User: The target is a MoaD/ThiS family protein from a Euryarchaeota archaeon, possibly one domain of a longer chain. The binder is a nanobody, and its starting sequence is the first baseline.
Target: MKISFHATVRDIAGISEIELSARTLAELMEALEARFGKRLKDMLVKDGRLRDDVVILVNGQNISHSKGLETELRPEDDIAIFPPVSGG
Starting nanobody: EVQLVESGGGLVQPGGSLRLSCAASDYPISTYTMGWYRQAPGKGREFVAAIDDNGDTVYADSVKGRFTISRDNSKNTVYLQMNSLRAEDTAVYYCAALGHTDDYETYWGQGTQVTVSS

Structure prediction before any mutation:
């Protein structure tokens, strides 16, 4: 699937876009850590769960408040990852 | 430090259109990813749309095909064109400048009210 990184996530990843394979969002997080390091994963995951203030869009749908890391992924999915933006 | 002021909100009938503007000052937005978020009464803040410094856009599924985000760096301004408005689009809309390599802070405007009611 296509992964796009936005704002500070893009800066930490060092690229704006990558193709990866994973069957769940949890597997994707492990693939991201393996490719980009623990710093990137720690922006997104805490205590084995997606951080509450992270926006991850699967085909434009924010999954942070539904299945979270158990979200099933397809090869055709577009995944957009934004940094934590809570506050204000 | 980026200062953001939203405008263009108002009362509109279902099916109508509004164009929101987000005027930035005190620092250029050209290197920021800019976003629109909204908050309806009694609900959490919801992502609407974002546009990066290259002009690439991302939309929440609920607004895709109806809303268009754009930017004009020469005017230091971001826009949200909202078409085919529905009652569920009623919210306070906030502009945000998301952090980047040299500035990790997120900057928010004060918000502009959009009300869709017959």
């Amino acid at each position: 699937m296509k992964i796009s990184f936005h704002a500070t996530v893009r800066d930490i990843a060092g690229i704006s876009e990558i193709e990866l394979s994973a069957r769940t969002l949890a597997e994707l997080m492990e693939a991201l850590e393996a490719r980009f390091g623990k710093r990137l994963k720690d922006m997104l995951v805490k205590d084995g769960r997606l951080r509450d203030d992270v926006v991850i869009l699967v085909n434009g749908q924010n999954i942070s408040h539904s299945k979270g890391l158990e979200t099933e992924l397809r090869p055709e999915d577009d995944i957009a990852i934004f940094p934590p933006v809570s506050g204000g | 430090e980026v200062q953001l002021v939203e405008s263009g909100g108002g009362l509109v009938q279902p099916g109508g259109s509004l164009r929101l503007s987000c005027a930035a000052s005190d620092y250029p937005i050209s290197t920021y990813t800019m976003g629109w978020y909204r908050q309806a009464p009694g609900k959490g803040r919801e992502f609407v749309a974002a546009i990066d410094d290259n002009g690439d856009t991302v939309y929440a599924d609920s607004v895709k095909g109806r809303f268009t985000i754009s930017r004009d760096n020469s005017k230091n301004t971001v826009y949200l064109q909202m078409n085919s408005l529905r009652a569920e689009d009623t919210a306070v809309y906030y502009c945000a400048a998301l952090g980047h390599t040299d500035d990790y802070e997120t900057y928010w405007g004060q918000g502009t009210q959009v009300t869709v009611s017959s």
What does the site look like?

Model: It joins a greasy patch to a charged one. The target's Phe5, His6, Val55, Leu57, Ala80 and Phe82 lie on strands, and its tail runs from Pro83 to Gly88. Nearby are the target's Arg10, Asp11 and Arg39, on helices. In the starting model, the binder's Phe47 packs against Val55, Leu57 and Phe82, while its Asp52 and Asp53 form salt bridges with Arg10. All structures here are modelled, and whether a replacement strengthens, weakens or preserves binding is likewise a computed judgement, not a measurement.

User: The first candidate is Asp52Glu/Leu98Tyr. Asp52, in CDR2, pairs with the target's Arg10; Leu98, in CDR3, packs on Ala7 and Phe82. True or false: this variant binds the target less tightly than the baseline does?

Model: False; it is predicted to bind more tightly, so both replacements enter the baseline. Glu52 keeps the Arg10 salt bridge and adds hydrogen bonds to His6 and the backbone of Ala7. Tyr98 still touches Ala7 and Phe82 and now reaches Pro83 and Val85. Longer side chains probably help by covering more of the target, though the pair was judged together.

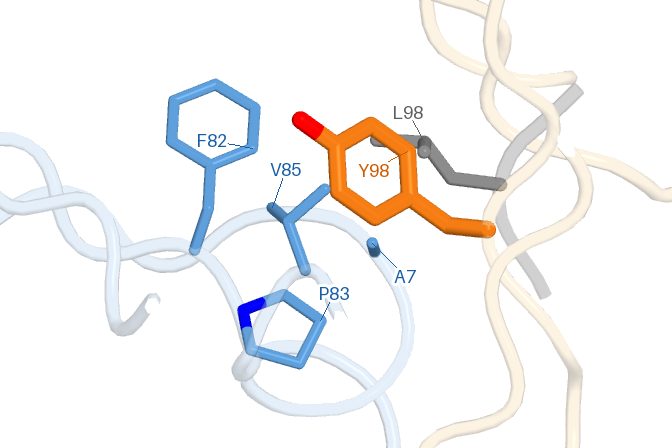
Leu98Tyr beside the target's Ala7, Phe82, Pro83 and Val85, with the old side chain in gray, the new one in orange and the target's residues in blue. Throughout, dashed lines are the polar contacts of just the one model drawn; the text counts only contacts that most of the models share.

User: Next is Glu52Gln/Asp102Asn. Glu52 holds Arg10, His6 and the backbone of Ala7; Asp102, in CDR3, has a salt bridge with the target's Arg39. Explain what this does to binding.

Model: It is predicted to impair binding, and the baseline stays. The model gives no reliable placement for the variant, so its new contacts can't be read. Both replacements remove a negative charge facing an arginine, which is a likely reason, but the two losses can't be separated.

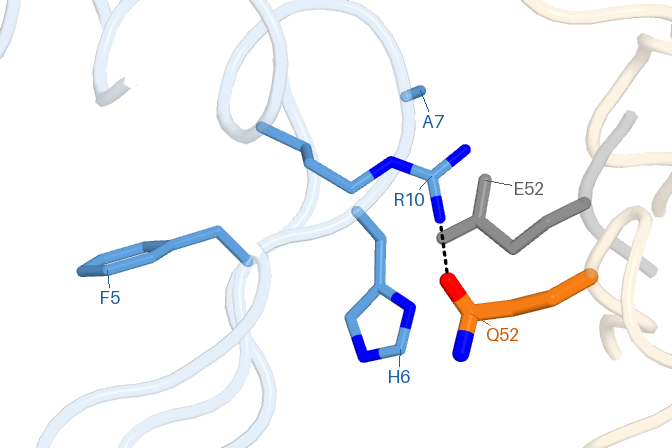
Glu52Gln beside the target's Phe5, His6, Ala7 and Arg10.

User: Consider Ala50Phe/Tyr98Val. Ala50, in CDR2, packs on the target's Phe82, and Tyr98 covers Ala7, Phe82, Pro83 and Val85. For binding to the target, is this an upgrade or a downgrade?

Model: A large downgrade, by prediction, so neither replacement is kept. No trustworthy pose comes out to show what the new residues touch. Phe50 adds bulk where a small residue sat, and Val98 gives up an aromatic ring; either could be responsible.

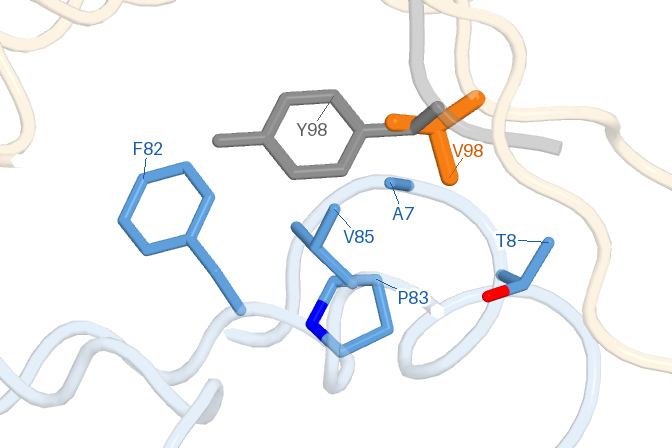
Tyr98Val beside the target's Ala7, Thr8, Phe82, Pro83 and Val85.

User: Now Val58Ser/Tyr104Trp. Val58, in CDR2, packs on the target's His6 and Phe82; Tyr104, in CDR3, packs on Met43 and Pro84. Would this disrupt binding to the target?

Model: Yes, binding is predicted to be badly disrupted, and the baseline is unchanged. The variant's own contacts are too uncertain to describe. Ser58 is smaller and more polar than the valine it replaces, a plausible cost beside Phe82, but the bulkier Trp104 may share the blame.

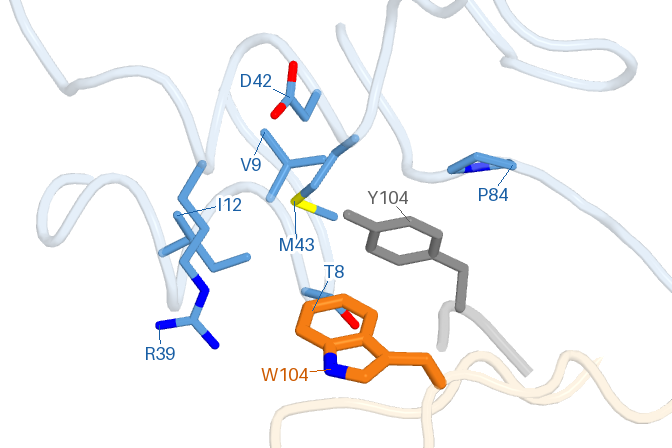
Tyr104Trp beside the target's Thr8, Val9, Ile12, Arg39, Asp42, Met43 and Pro84.

User: The next candidate is Tyr98Asn/Thr101Ile. Tyr98 packs along Ala7, Phe82, Pro83 and Val85, while Thr101, also in CDR3, only grazes the target's Thr8. True or false: it binds less tightly than the baseline?

Model: True, it is predicted to bind less tightly, so the baseline holds. Asn98 gains hydrogen bonds to Thr8 but keeps only Ala7 from the old packing, and Ile101 has no lasting contact. The Asp102 salt bridge with Arg39 also disappears. A small polar side chain probably can't replace tyrosine's cover of the greasy patch.

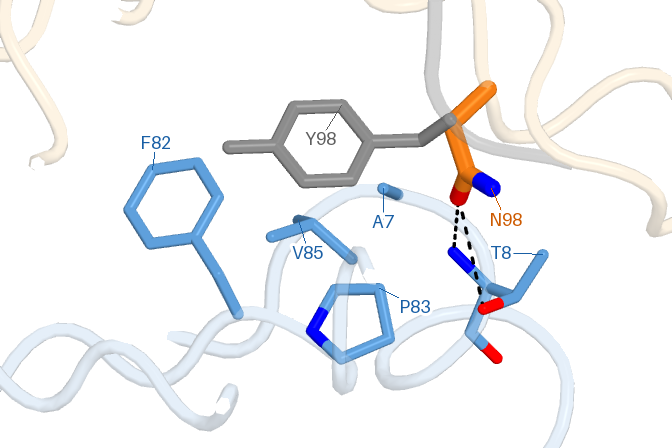
Tyr98Asn beside the target's Ala7, Thr8, Phe82, Pro83 and Val85.

User: Take Glu52Arg alone. Glu52 has the salt bridge with the target's Arg10, plus contacts to His6 and the backbone of Ala7. Explain what the replacement does to binding.

Model: It is predicted to impair binding severely, and Glu52 stays. The variant has no dependable modelled pose. With a single edit, the effect belongs to position 52: a positive side chain now faces a positive Arg10, so repulsion is the likely reason.

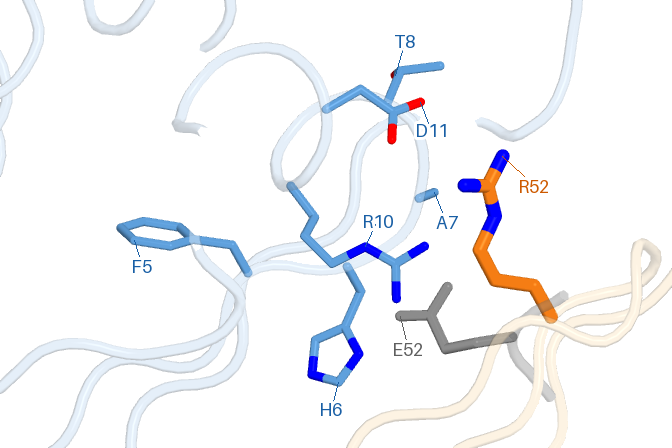
Glu52Arg beside the target's Phe5, His6, Ala7, Thr8, Arg10 and Asp11.

User: What about Asp53Tyr/Thr101Asp? Asp53, in CDR2, makes a second salt bridge with the target's Arg10, and Thr101 just grazes Thr8. Is this variant an upgrade or a downgrade?

Model: Neither; it is predicted to be a sideways move, and the baseline is kept as it was. Tyr53 makes no lasting contact, and Asp101 only brushes the target's Asp11. Elsewhere, Glu52 now packs on Arg10, and Tyr104 swaps its Met43 contact for a hydrogen bond to Arg39, while Asp102 loses its salt bridge there. Glu52 still being present may explain why losing Asp53 costs so little.

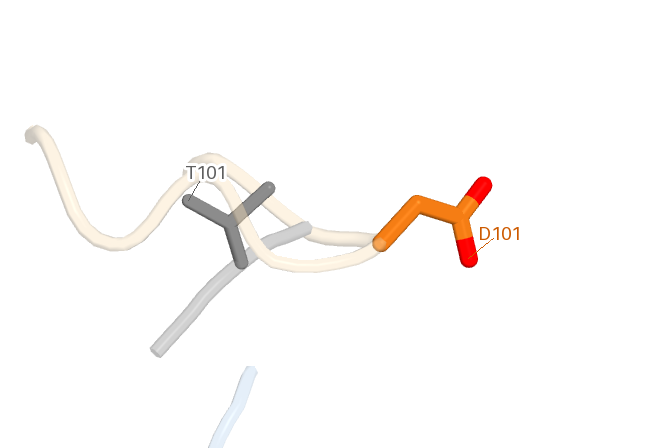
Thr101Asp in CDR3, where no target residue is close enough to be drawn.

User: Now Tyr104Phe by itself. Tyr104 packs on the target's Met43 and Pro84. Would this replacement disrupt binding?

Model: No, it is predicted to enhance binding, so Phe104 joins the baseline. It packs on Met43, Pro83 and Pro84, and its backbone hydrogen-bonds to Ser86. Thr106 also gains packing and hydrogen bonds at Ser86. Removing a polar hydroxyl while keeping the ring probably suits these mostly greasy neighbours.

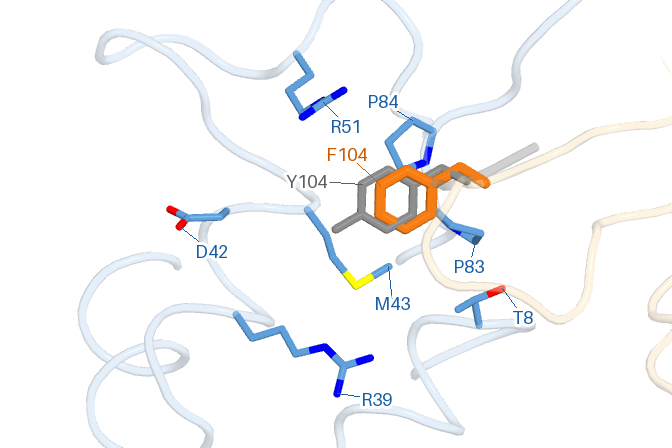
Tyr104Phe beside the target's Thr8, Arg39, Asp42, Met43, Arg51, Pro83 and Pro84.

User: From that new baseline comes Glu52Leu/Thr101Lys. Glu52 still contacts Arg10, His6 and Ala7, and Thr101 still grazes Thr8. True or false: the variant binds less tightly than the baseline?

Model: True, and by a wide margin in the predictions; both replacements are dropped. No new contacts can be read with confidence. Leu52 can't form a salt bridge with Arg10, which probably matters, but Lys101 arrives at the same time.

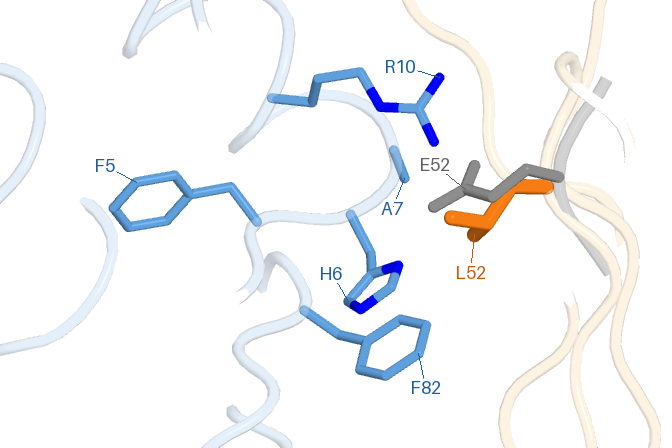
Glu52Leu beside the target's Phe5, His6, Ala7, Arg10 and Phe82.

User: Next, Thr106Gln. Thr106, in CDR3, packs on the target's Val85 and Ser86 and hydrogen-bonds with Ser86 through both its backbone and its side chain. Explain what this does to binding.

Model: It is predicted to impair binding, so Thr106 stays. Gln106 still packs on Val85, but it hydrogen-bonds to the backbone of Pro84 instead of Ser86. Tyr98 also loses Val85, and Phe104 loses its bond to Ser86. The longer side chain probably fits less well against this stretch of the tail.

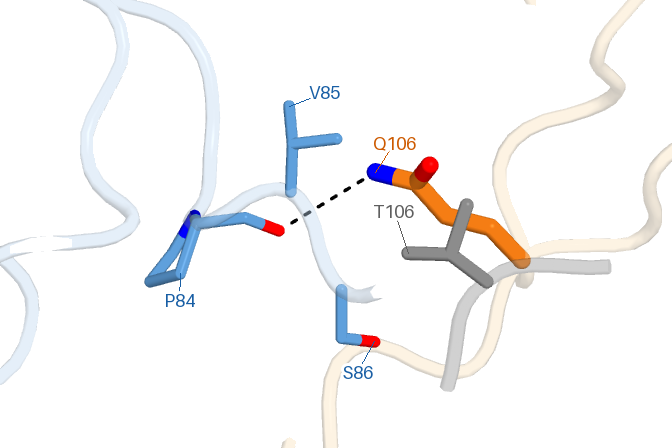
Thr106Gln beside the target's Pro84, Val85 and Ser86.

User: Consider Glu52Ile/Asp102Trp. Glu52 holds Arg10, His6 and the backbone of Ala7, and Asp102 pairs with the target's Arg39. Upgrade or downgrade?

Model: A large downgrade, by prediction, and the baseline stands. The variant's pose is too unsure to yield contacts. Both acids give way to uncharged side chains, so lost pairing with the arginines is a reasonable inference, with the shares unknown.

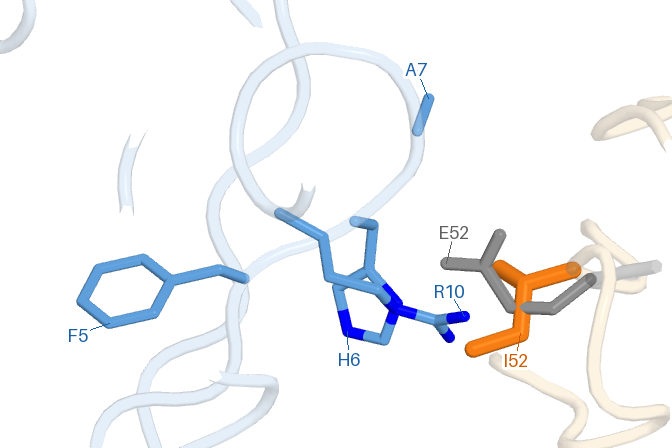
Glu52Ile beside the target's Phe5, His6, Ala7 and Arg10.

User: Asp102Gly isolates that CDR3 position. Asp102 has its salt bridge with the target's Arg39. Would the replacement disrupt binding?

Model: Yes, binding is predicted to weaken, and Asp102 is retained. Gly102 makes no lasting contact. Phe104 picks up Thr8 but loses Pro84 and its hydrogen bond to Ser86. Glycine has no side chain to pair with Arg39, which is the likeliest reason.

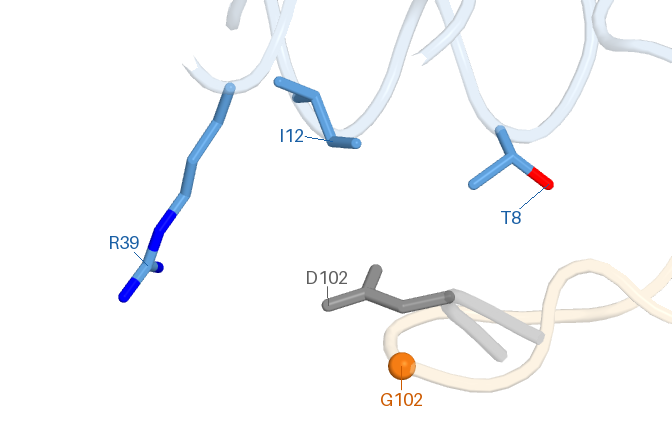
Asp102Gly beside the target's Thr8, Ile12 and Arg39.

User: Now Glu52Tyr/Thr106Gln. Glu52 touches Arg10, His6 and Ala7; Thr106 sits on Val85 and Ser86. True or false: this variant binds the target less tightly than the baseline does?

Model: True; it is predicted to bind far less tightly, and neither replacement is carried forward. Its contacts can't be modelled reliably. Thr106Gln alone was already predicted to weaken binding, and Tyr52 also lacks the negative charge that suits Arg10, so both may contribute.

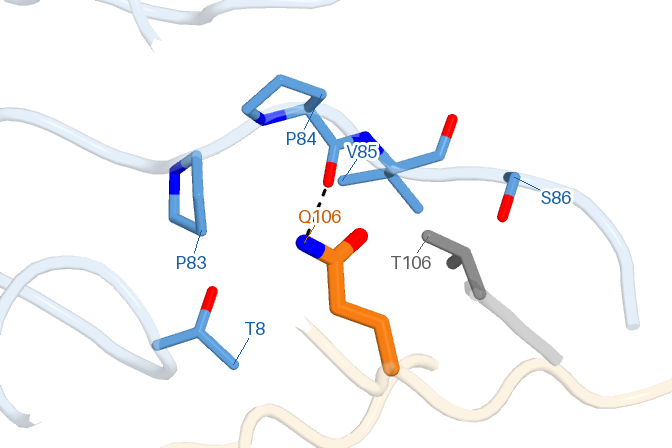
Thr106Gln, from the Glu52Tyr/Thr106Gln pair, beside the target's Thr8, Pro83, Pro84, Val85 and Ser86.

User: The next pair is Thr33Leu/Thr106His. Thr33, in CDR1, packs on the target's Ala7, while Thr106 packs on Val85 and Ser86 and hydrogen-bonds with Ser86. Explain what this does to binding.

Model: It is predicted to impair binding severely, so both threonines remain. No dependable pose shows the new contacts. Each replacement is bulkier than threonine, and crowding is possible at either site, but nothing here tells them apart.

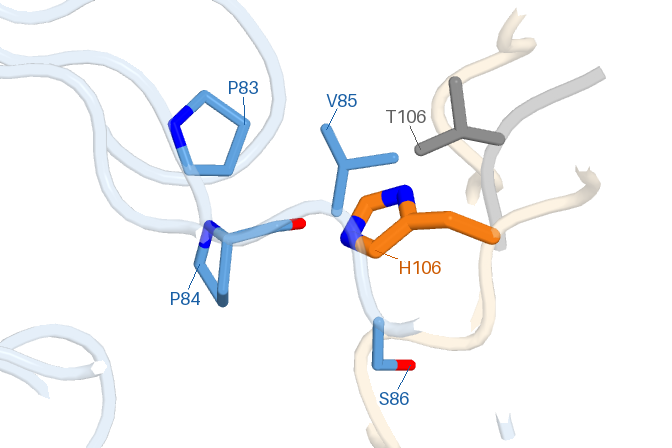
Thr106His beside the target's Pro83, Pro84, Val85 and Ser86.

User: Then Glu52Leu on its own, without Lys101. Glu52 makes the same contacts with Arg10, His6 and Ala7. Is this an upgrade or a downgrade?

Model: A large downgrade, by prediction, and Glu52 stays. The pose is again unreliable, but this candidate shows that leucine at 52 is enough for a large predicted loss, without any change at 101. A greasy side chain is probably a poor partner for Arg10.

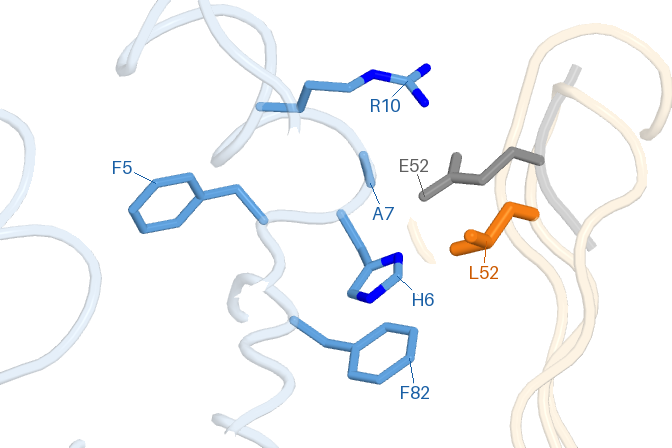
Glu52Leu as a single replacement, beside the target's Phe5, His6, Ala7, Arg10 and Phe82.

User: Now Asp56Ala/His100Thr. Asp56, in CDR2, has no lasting contact with the target, and His100, in CDR3, only grazes Thr8. Would this disrupt binding?

Model: No, it is predicted to enhance binding, and both replacements join the baseline. Ala56 still touches nothing lasting, and Thr100 still only grazes Thr8. Elsewhere, the binder's Arg45 gains packing and a hydrogen bond at Gly88, and Thr101 packs on Asp11, while Asp102 loses Arg39 and Phe104 loses Met43. The edited residues' own contacts don't explain the gain, and neither replacement can be credited alone.

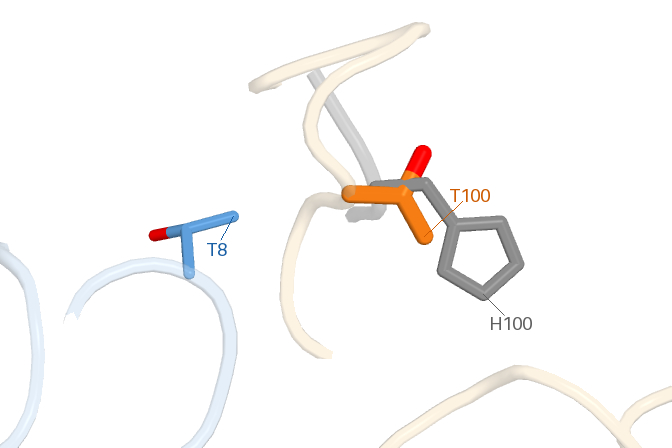
His100Thr beside the target's Thr8.

User: Which design stands as the overall best, and how does it compare with the start?

Model: It is the baseline carrying Asp52Glu, Asp56Ala, Leu98Tyr, His100Thr and Tyr104Phe, and it is predicted to bind far more tightly than the starting nanobody.
Best design: EVQLVESGGGLVQPGGSLRLSCAASDYPISTYTMGWYRQAPGKGREFVAAIEDNGATVYADSVKGRFTISRDNSKNTVYLQMNSLRAEDTAVYYCAAYGTTDDFETYWGQGTQVTVSS

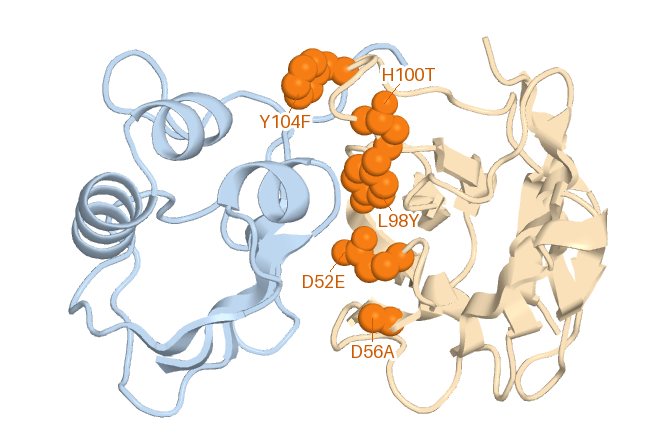
The whole complex, with the target in pale blue, the binder in pale orange and the side chains that differ from the start as orange spheres.

User: So what does this target want from a binder?

Model: The predictions favor an acid at binder position 52, above all glutamate, facing the target's Arg10 and His6. Arginine and leucine each fail there alone in the predictions; glutamine, isoleucine and tyrosine fare poorly too, though only in pairs. Asp53 also pairs with Arg10 but seems less critical, since a pair that removes it is predicted to break even.

At 98, the predictions favor a broad aromatic such as tyrosine over Ala7, Phe82, Pro83 and Val85; valine and asparagine do worse, in pairs. At 104, phenylalanine is favored over tyrosine, a cleaner result because it was changed alone. Keep threonine at 106, where it packs and hydrogen-bonds at Ser86; glutamine alone is predicted to be worse.

Aspartate at 102 is favored over glycine, yet its salt bridge with Arg39 is absent from the best model, so that contact isn't essential. Small Thr33 and Ala50, and greasy Val58, are sensible to keep, although their replacements were only tried in pairs. Above all, avoid losing the negative charge opposite Arg10 or trimming the aromatic cover over the greasy patch.